# An antibody Fv against a Bacteroidota sorting domain

The target was a Bacteroidota protein containing a secretion system C-terminal sorting domain, and the sequence used may represent just one domain. The site lay on β-strands and neighbouring loops, mixing hydrophobic, aromatic and charged side chains.

Target: MELKNTSTLTIHLEYIPESENALFDICDFNGRVLKTGEINISGITEIEVGEIPAGSYMIYILDGTLIERRRITI

Starting Fv: VH: EVQLVESGGGLVQPGGSLRLSCAASGYTFSDYDTHWVRQAPGKGLEWIGGIYIDDGLTIFSPKFKGRFTISADTSKNTAYLQMNSLRAEDTAVYYCARRNDRGIIDYWGQGTLVTVSS VL: DIQMTQSPSSLSASVGDRVTITCRASSSKFLDMVHWYQQKPGKAPKLLIYSATNLQSGVPSRFSGSRSGTDFTLTISSLQPEDFATYYCQQGYNILTFGQGTKVEIK

Here is the predicted structure of the unmutated complex.
């Protein structure tokens, strides 16, 4: 699944949470967490990524006991 | 019947290299991640790294980055662990394991022994 | 940076005993994703409990998992002869980390 980047500063993450407190982490492939935020209950989460260097990353969505992962390119 | 079968272990001299194979069957290989975990004699489990089969990207424990590389050949349903500059402390049973799309390691191979003898 | 502290490192118990094993996460990034594995001598690990509380298919119901804050517990309600093994917790979705293991031995 791919995230759509509507600008070089923002990514639109489409995910409808099953819990009230779902979170995301953007991680590099060295194990470092670069950004964390809350999943918007609406199912559209806007993520500012301007401070993250260009490259490939993984978004992990943590929704109660559910984990989903998605590849992104910034 | 999900199966993972490691091979390629054996005796190797310090400073040497060895490539381990993990042959997967009973599932769609590219739908899952493949990980390597080792266990030194009498010790606990130590995660080495993994590969996202669908695009070939790898992730490693910082301890192993640089000496070890992970690759896969999707035409053979096989993942590989290349180990270089081996040391006595690398002596262990090496397991490959499948990680599902929920991030859970749900199946393991039976392991292959690597002995690094000085 | 996630670290797992597993305790005890070993224990002795009799068939029929209730056994509890604990893992503590050093930092909770809101993860409810501690998994438990059983490993018998000479064998590969086997998944028992995933996502803290869910029993893997084919695992006997005497095994259960629970969470309280950053403390995760594996419970064997009535120990059976085949349960003498080493148990590991594991956390992490990016970098994976195993606990040190708990060896359960016959008394």
């Amino acid at each position: 699944m791919e995230l759509k980047n509507t600008s070089t500063l923002t990514i639109h993450l489409e995910y409808i949470p099953e819990s009230e407190n779902a979170l995301f982490d953007i991680c590099d492939f060295n194990g470092r967490v670069l950004k964390t935020g809350e999943i918007n209950i609406s199912g559209i989460t806007e993520i500012e990524v301007g401070e993250i260097p260009a490259g490939s990353y993984m978004i992990y969505i943590l929704d109660g006991t559910l984990i989903e992962r998605r590849r992104i390119t910034i | 019947e999900v199966q993972l079968v490691e091979s390629g272990g054996g005796l190797v001299q310090p400073g040497g290299s060895l490539r381990l194979s993990c042959a997967a069957s009973g599932y769609t290989f590219s739908d899952y991640d493949t990980h390597w975990v080792r266990q030194a004699p009498g010790k606990g489990l130590e995660w080495i790294g993994g590969i996202y089969i669908d695009d070939g990207l790898t992730i490693f424990s910082p301890k192993f980055k640089g000496r070890f590389t992970i690759s896969a050949d999707t035409s053979k349903n096989t993942a590989y662990l290349q180990m270089n500059s081996l040391r006595a402390e690398d002596t262990a049973v090496y397991y490959c394991a499948r990680r599902n799309d929920r991030g859970i390691i749900d199946y393991w191979g039976q392991g292959t022994l690597v002995t690094v003898s000085s | 940076d996630i670290q797992m502290t597993q305790s005890p490192s070993s224990l002795s118990a009799s068939v029929g005993d209730r056994v509890t094993i604990t893992c503590r996460a050093s930092s909770s990034k809101f993860l409810d994703m501690v998994h438990w594995y059983q490993q018998k001598p000479g064998k590969a690990p086997k998944l028992l409990i995933y996502s803290a509380t869910n029993l893997q298919s084919g695992v006997p119901s005497r095994f259960s998992g629970s969470r309280s804050g950053t403390d995760f517990t594996l419970t064997i309600s009535s120990l059976q002869p085949e349960d003498f093994a080493t148990y590991y917790c594991q956390q992490g979705y990016n970098i994976l980390t195993f606990g040190q293991g708990t060896k359960v031995e016959i008394k």

No experimental measurements were used, so all structures and binding effects here are computational predictions. Numbering is sequential along each chain. Binder residues are marked VH or VL, and unmarked residues belong to the target.

At the start, VH faced F29, M58, R69 and R71, while VL lay over L23, D25, C27, Y60, L62 and I67. Each round edited the best design so far, the incumbent, and was compared with it.

## CDR-H2 and CDR-L3 around Y60

Round 1, VH Y52->F / VL N94->H, gave a better predicted binder, which became the incumbent. Without a hydroxyl, VH F52 lost the hydrogen bond to Y60, along with contact to R71, but still lay against F29, M58 and R69. VL H94 now hydrogen-bonded to Y60 and the D28 backbone and touched F29. Histidine can pack and hydrogen-bond at once, which may suit this spot, although the edits were not separated.

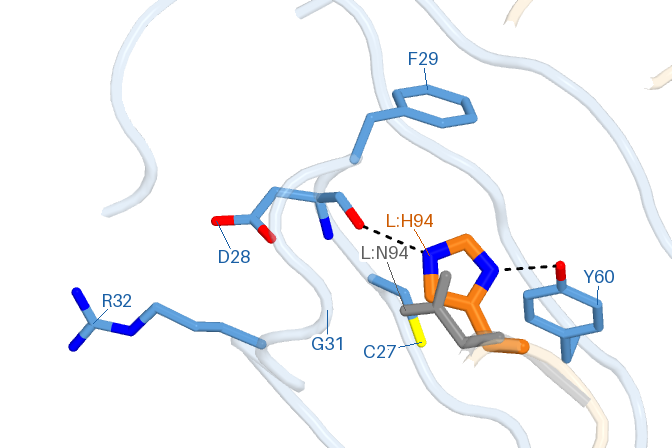
VL N94->H near D28, F29 and Y60, with the old side chain gray, the new one orange and target residues blue. These views use one predicted model apiece and draw its polar contacts as dashes; the discussion ignores those that don't recur across predictions.

Round 2, VH F52->L / VH D101->N, ranked about the same and was not kept. VH L52 retained R69 but let go of F29 and M58, while position 101 in CDR-H3 still only grazed I67. A new salt bridge from VH D55 to R69 may have offset the lost packing.

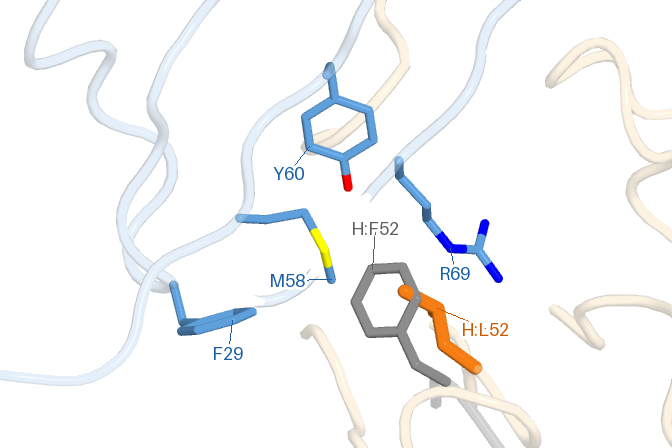
VH F52->L near F29, M58, Y60 and R69.

With VH F52->Y / VL Y93->F in round 3, predicted affinity fell sharply. No reliable pose emerged, so only the old contacts offered clues. VL Y93 had hydrogen-bonded to D25 amid C27, Y60, L62 and I67, a bond that phenylalanine's side chain cannot make. The restored hydroxyl at VH 52 may also have contributed.

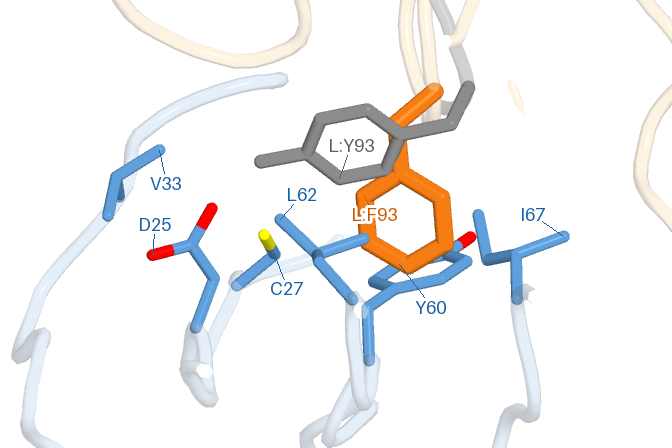
VL Y93->F, laid onto the earlier design's pose, near D25, C27, Y60, L62 and I67.

Round 4 made VL I95->V and left the ranking essentially unchanged, so the incumbent stayed. Both side chains rested on G31, suggesting that isoleucine's extra carbon added little.

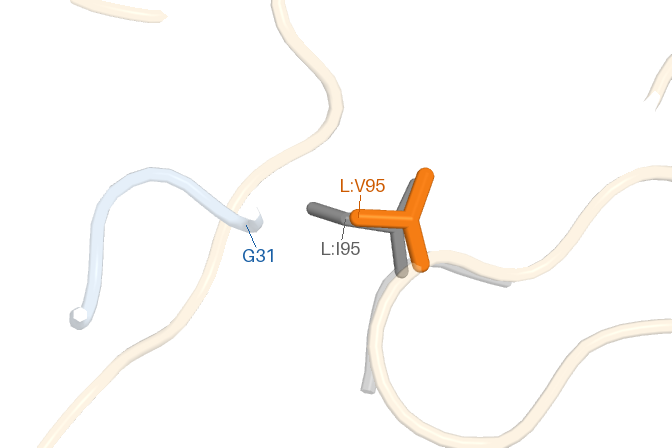
VL I95->V beside G31.

## CDR-H3 and CDR-L1 across the strands

In round 5, VH G103->L ranked better and was carried forward. Glycine in CDR-H3 had scarcely reached I67, whereas leucine packed against Y60, I67 and R69. This lone edit probably helped by covering exposed nonpolar surface, including the hydrocarbon stem of the arginine.

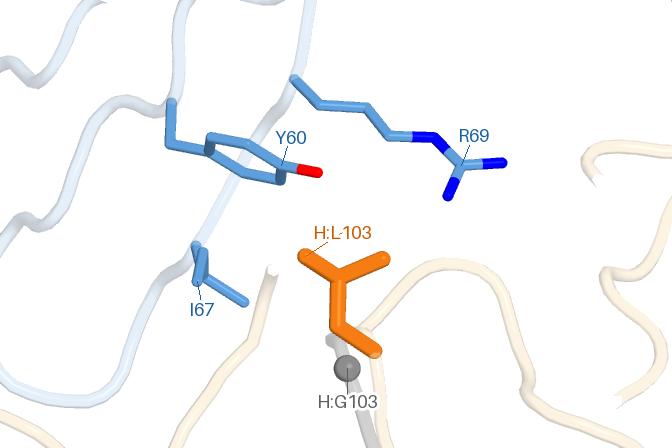
VH G103->L near Y60, I67 and R69.

Predicted affinity rose with round 6, VH D101->S / VL L31->H / VL D32->G, and all three edits entered the incumbent. VL L31 had held no lasting contact in the preceding design, but histidine lay on L23 and hydrogen-bonded to D25. VH S101 still only brushed I67, and VL 32 stayed off the target. The histidine offered the most visible explanation, though removing two negative charges could also have mattered.

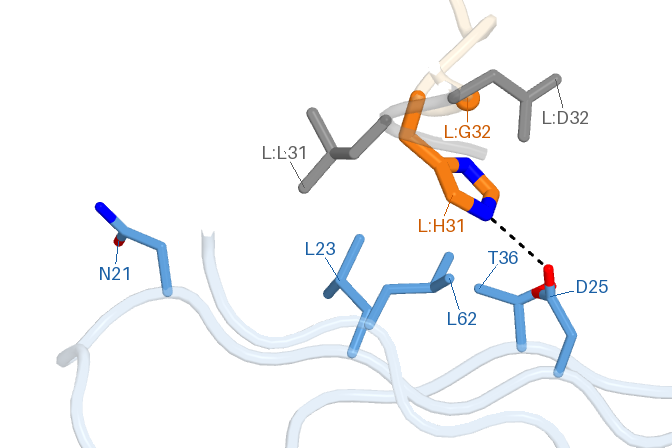
VL L31->H / VL D32->G near L23, D25, T36 and L62.

## The face bearing F29, R69 and R71

Round 7, VH L57->F, produced a poorer predicted binder and was dropped. The ring kept leucine's contacts with F29 and R71 and added M58. The contacts did not explain the decline, a reminder that touching more of a target need not mean fitting it better.

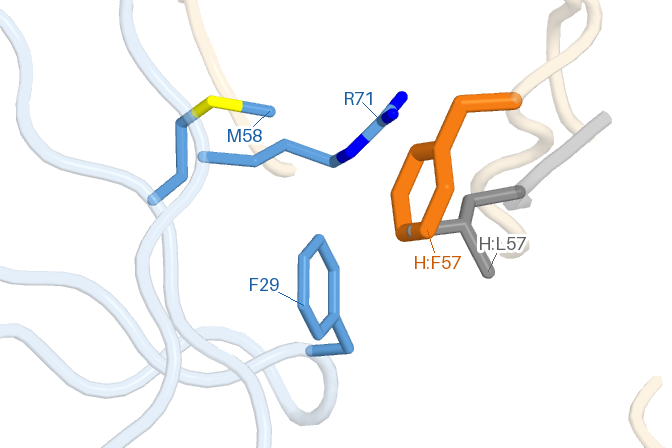
VH L57->F near F29, M58 and R71.

Round 8, VH D33->W / VL H94->Y, ranked far worse and yielded no trustworthy pose. VH D33 in CDR-H1 had formed a salt bridge with R69, and VL H94 had bonded to Y60 and the D28 backbone. Either larger ring could have disrupted those interactions or crowded the interface.

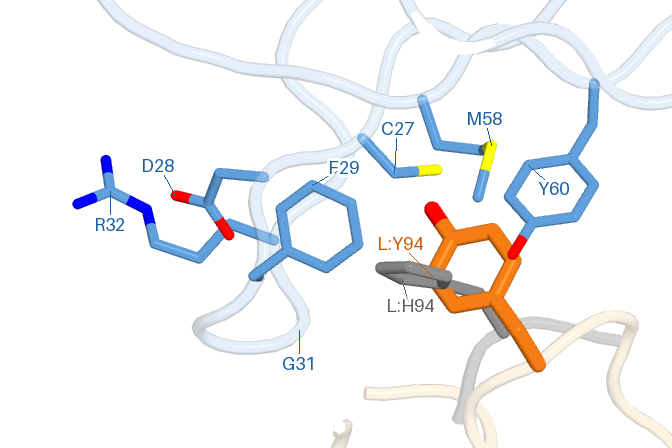
VL H94->Y, laid onto the earlier design's pose, near C27, D28, F29 and Y60.

VH D54->E in round 9 made little difference to predicted affinity and was set aside. The aspartate had been only marginally in touch with R69, and the longer glutamate found no steady partner, so there was apparently little to lose.

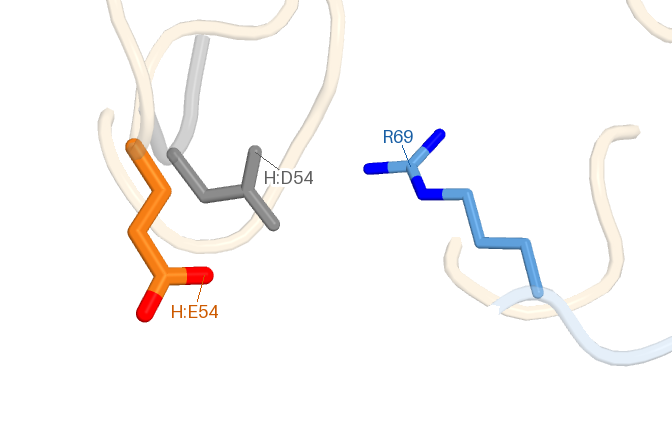
VH D54->E near R69.

Round 10 combined VH L57->D / VH R99->W / VL H94->L, and the result was a much poorer predicted binder. VH D57 gained a salt bridge to R71 and a hydrogen bond to S56, and VH W99 removed a positive charge near R69. Against these apparent benefits, VL L94 lost the bond to the D28 backbone and the contact with F29, bonding to Y60 only through its own backbone. Losing histidine was a plausible cause, though either VH edit could have shared the blame.

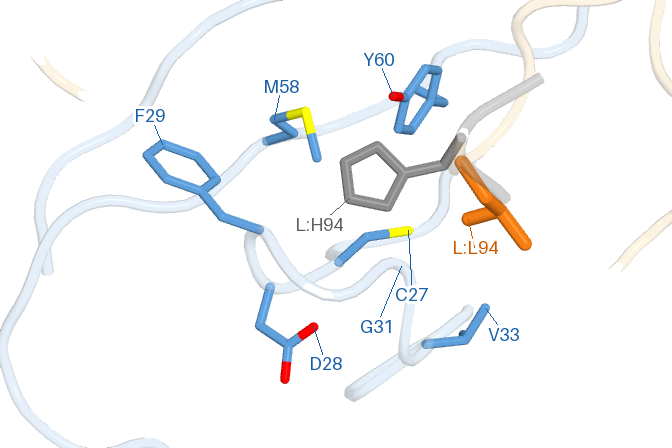
VL H94->L near C27, D28, F29, G31 and Y60.

In round 11, VH L103->Y ranked level with the incumbent, which kept its leucine. Tyrosine covered the same Y60, I67 and R69 and added a hydrogen bond to R69. Covering the patch seemed to matter more than which of these side chains did it.

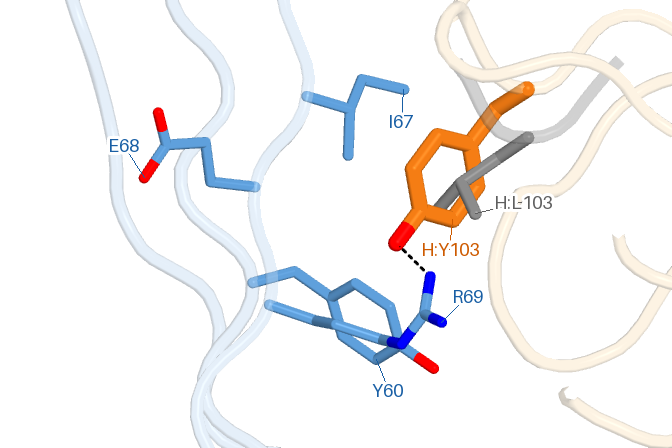
VH L103->Y near Y60, I67, E68 and R69.

Round 12 introduced VH D55->G / VL Y93->D, and predicted affinity fell steeply. VH G55 gave up the salt bridge with R71. VL D93 still touched Y60 but lost L62, I67 and the hydrogen bond to D25. An acid near D25, in partly hydrophobic surroundings, was probably unfavorable, although its cost could not be separated from that of the lost bridge.

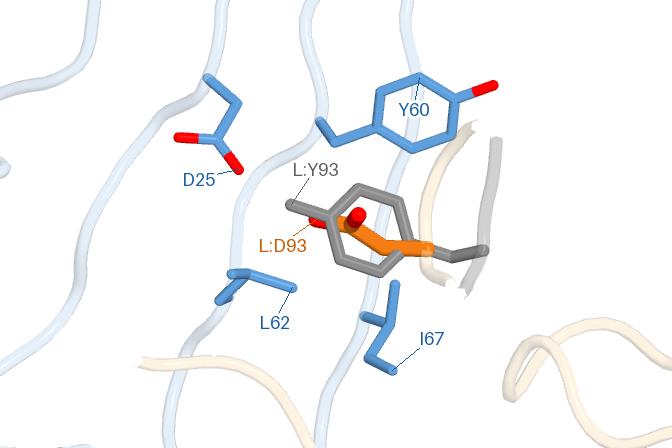
VL Y93->D near D25, Y60, L62 and I67.

Round 13, VH D33->V / VH T58->I / VH R102->N, ranked much worse. VH V33 lost the salt bridge to R69, VH I58 left F29, and VH N102 settled on L66 in place of faint contacts with T65 and I67. VH F52 also slipped off M58. Since VH D54 and VH D55 both took up bridges to R69, that arginine still had partners, and no single cause stood out.

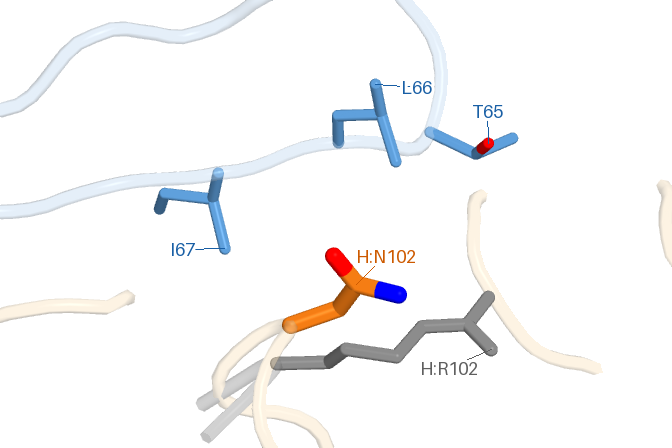
VH R102->N near T65, L66 and I67.

## The rim around V33 and the acidic VH loops

Round 14, VL F30->L / VL I95->V, was a better predicted binder and took over as incumbent. VL F30 had lacked a steady contact, and leucine only skimmed V33, while VL V95 touched N30 as well as G31. Elsewhere, VH D54 bridged to R69, VH R102 met T65 and VH R99 no longer sat close to R69, though VH K65 lost its hydrogen bond to N30. The valine's neutrality in round 4 hinted at a role for the leucine, but that test had used a different background.

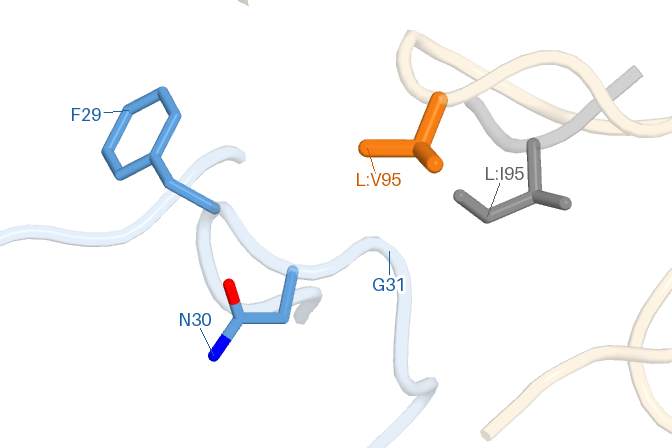
VL I95->V near F29, N30 and G31.

Predicted affinity held steady in round 15, VH D33->N / VH T34->I, and neither edit was adopted. VH N33 lost the salt bridge to R69, and VH 34 stayed out of contact. VH D55 bridged to R69 instead, suggesting that nearby acids could stand in for one another.

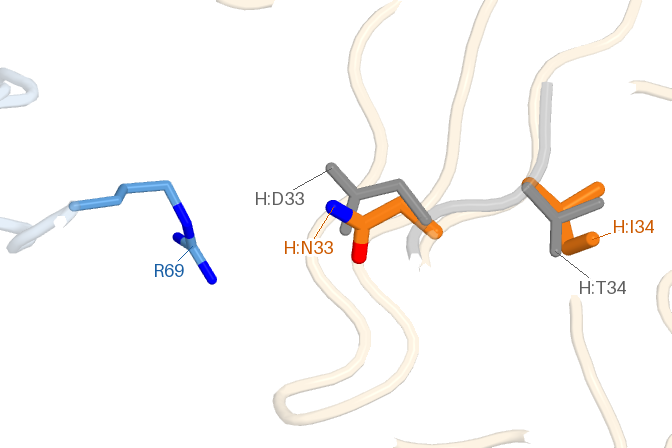
VH D33->N / VH T34->I near R69.

Round 16, VH F52->Y / VH D55->K, gave a far poorer predicted binder. Tyrosine packed on M58 and R69 just as phenylalanine had. VH D55 had no lasting contact in this incumbent, but lysine put a positive charge at the edge of R71, and VH R99 was again close to R69. Repulsion was a reasonable inference, though the tyrosine could not be excluded.

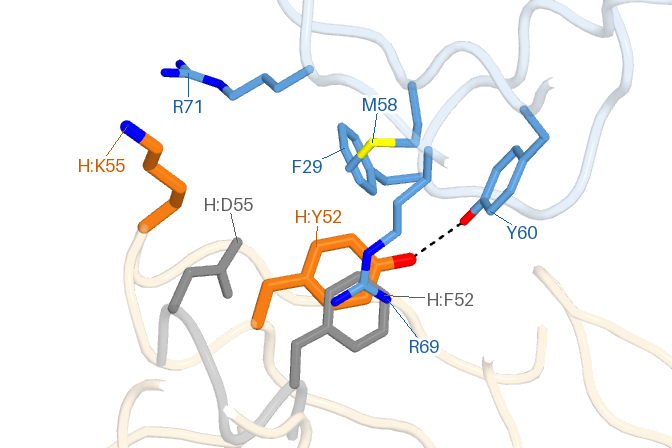
VH F52->Y / VH D55->K near F29, M58, R69 and R71.

In round 17, VL K29->S ranked far worse. The CDR-L1 lysine had lain against V33, and the short serine no longer reached the target. VL V95 also lost N30, and VH R99 came near R69. So large an effect from one edit suggested that the long side chain helped seat the Fv.

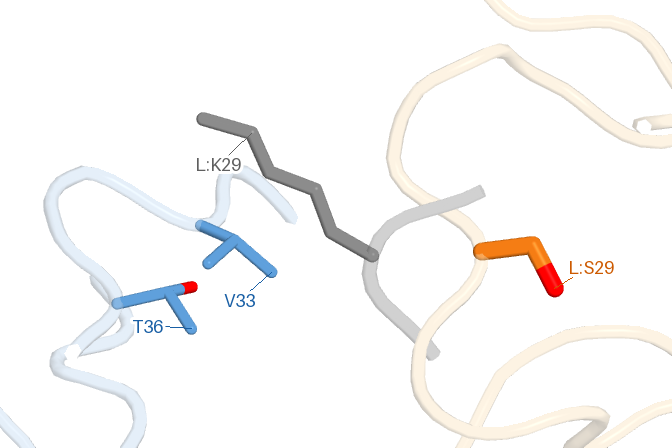
VL K29->S near V33 and T36.

## The whole interface

The best design came from round 14. It carried VH Y52->F / D101->S / G103->L and VL F30->L / L31->H / D32->G / N94->H / I95->V, ranked far better than the start, and had a confidently predicted interface.

Final Fv: VH: EVQLVESGGGLVQPGGSLRLSCAASGYTFSDYDTHWVRQAPGKGLEWIGGIFIDDGLTIFSPKFKGRFTISADTSKNTAYLQMNSLRAEDTAVYYCARRNSRLIIDYWGQGTLVTVSS VL: DIQMTQSPSSLSASVGDRVTITCRASSSKLHGMVHWYQQKPGKAPKLLIYSATNLQSGVPSRFSGSRSGTDFTLTISSLQPEDFATYYCQQGYHVLTFGQGTKVEIK

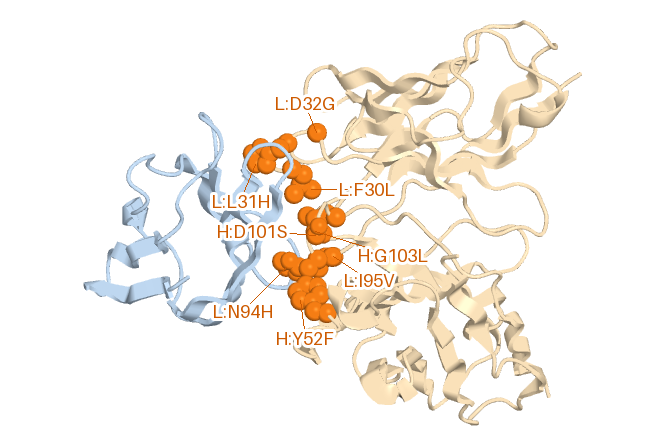
The final complex, with the target pale blue, the binder pale orange and side chains that differ from the start as orange spheres.

The predictions favored covering Y60 and I67 with a sizeable side chain at VH 103, either leucine or tyrosine, and keeping the long lysine at VL 29 against V33. Single edits supported both preferences.

Combined edits pointed to rings that both pack and hydrogen-bond: VL Y93 and VL H31 at D25, and VL H94 at Y60 and the D28 backbone. They also favored a nonpolar residue at VH 52 over M58, and acids among VH 33, 54 and 55 facing R69 and R71, though the particular salt bridge could vary.

The predictions argued against phenylalanine at VH 57 and serine at VL 29. Less certainly, they discouraged replacing VL Y93 or VL H94, restoring tyrosine at VH 52, putting valine or tryptophan at VH 33, or adding positive charge beside the target's arginines.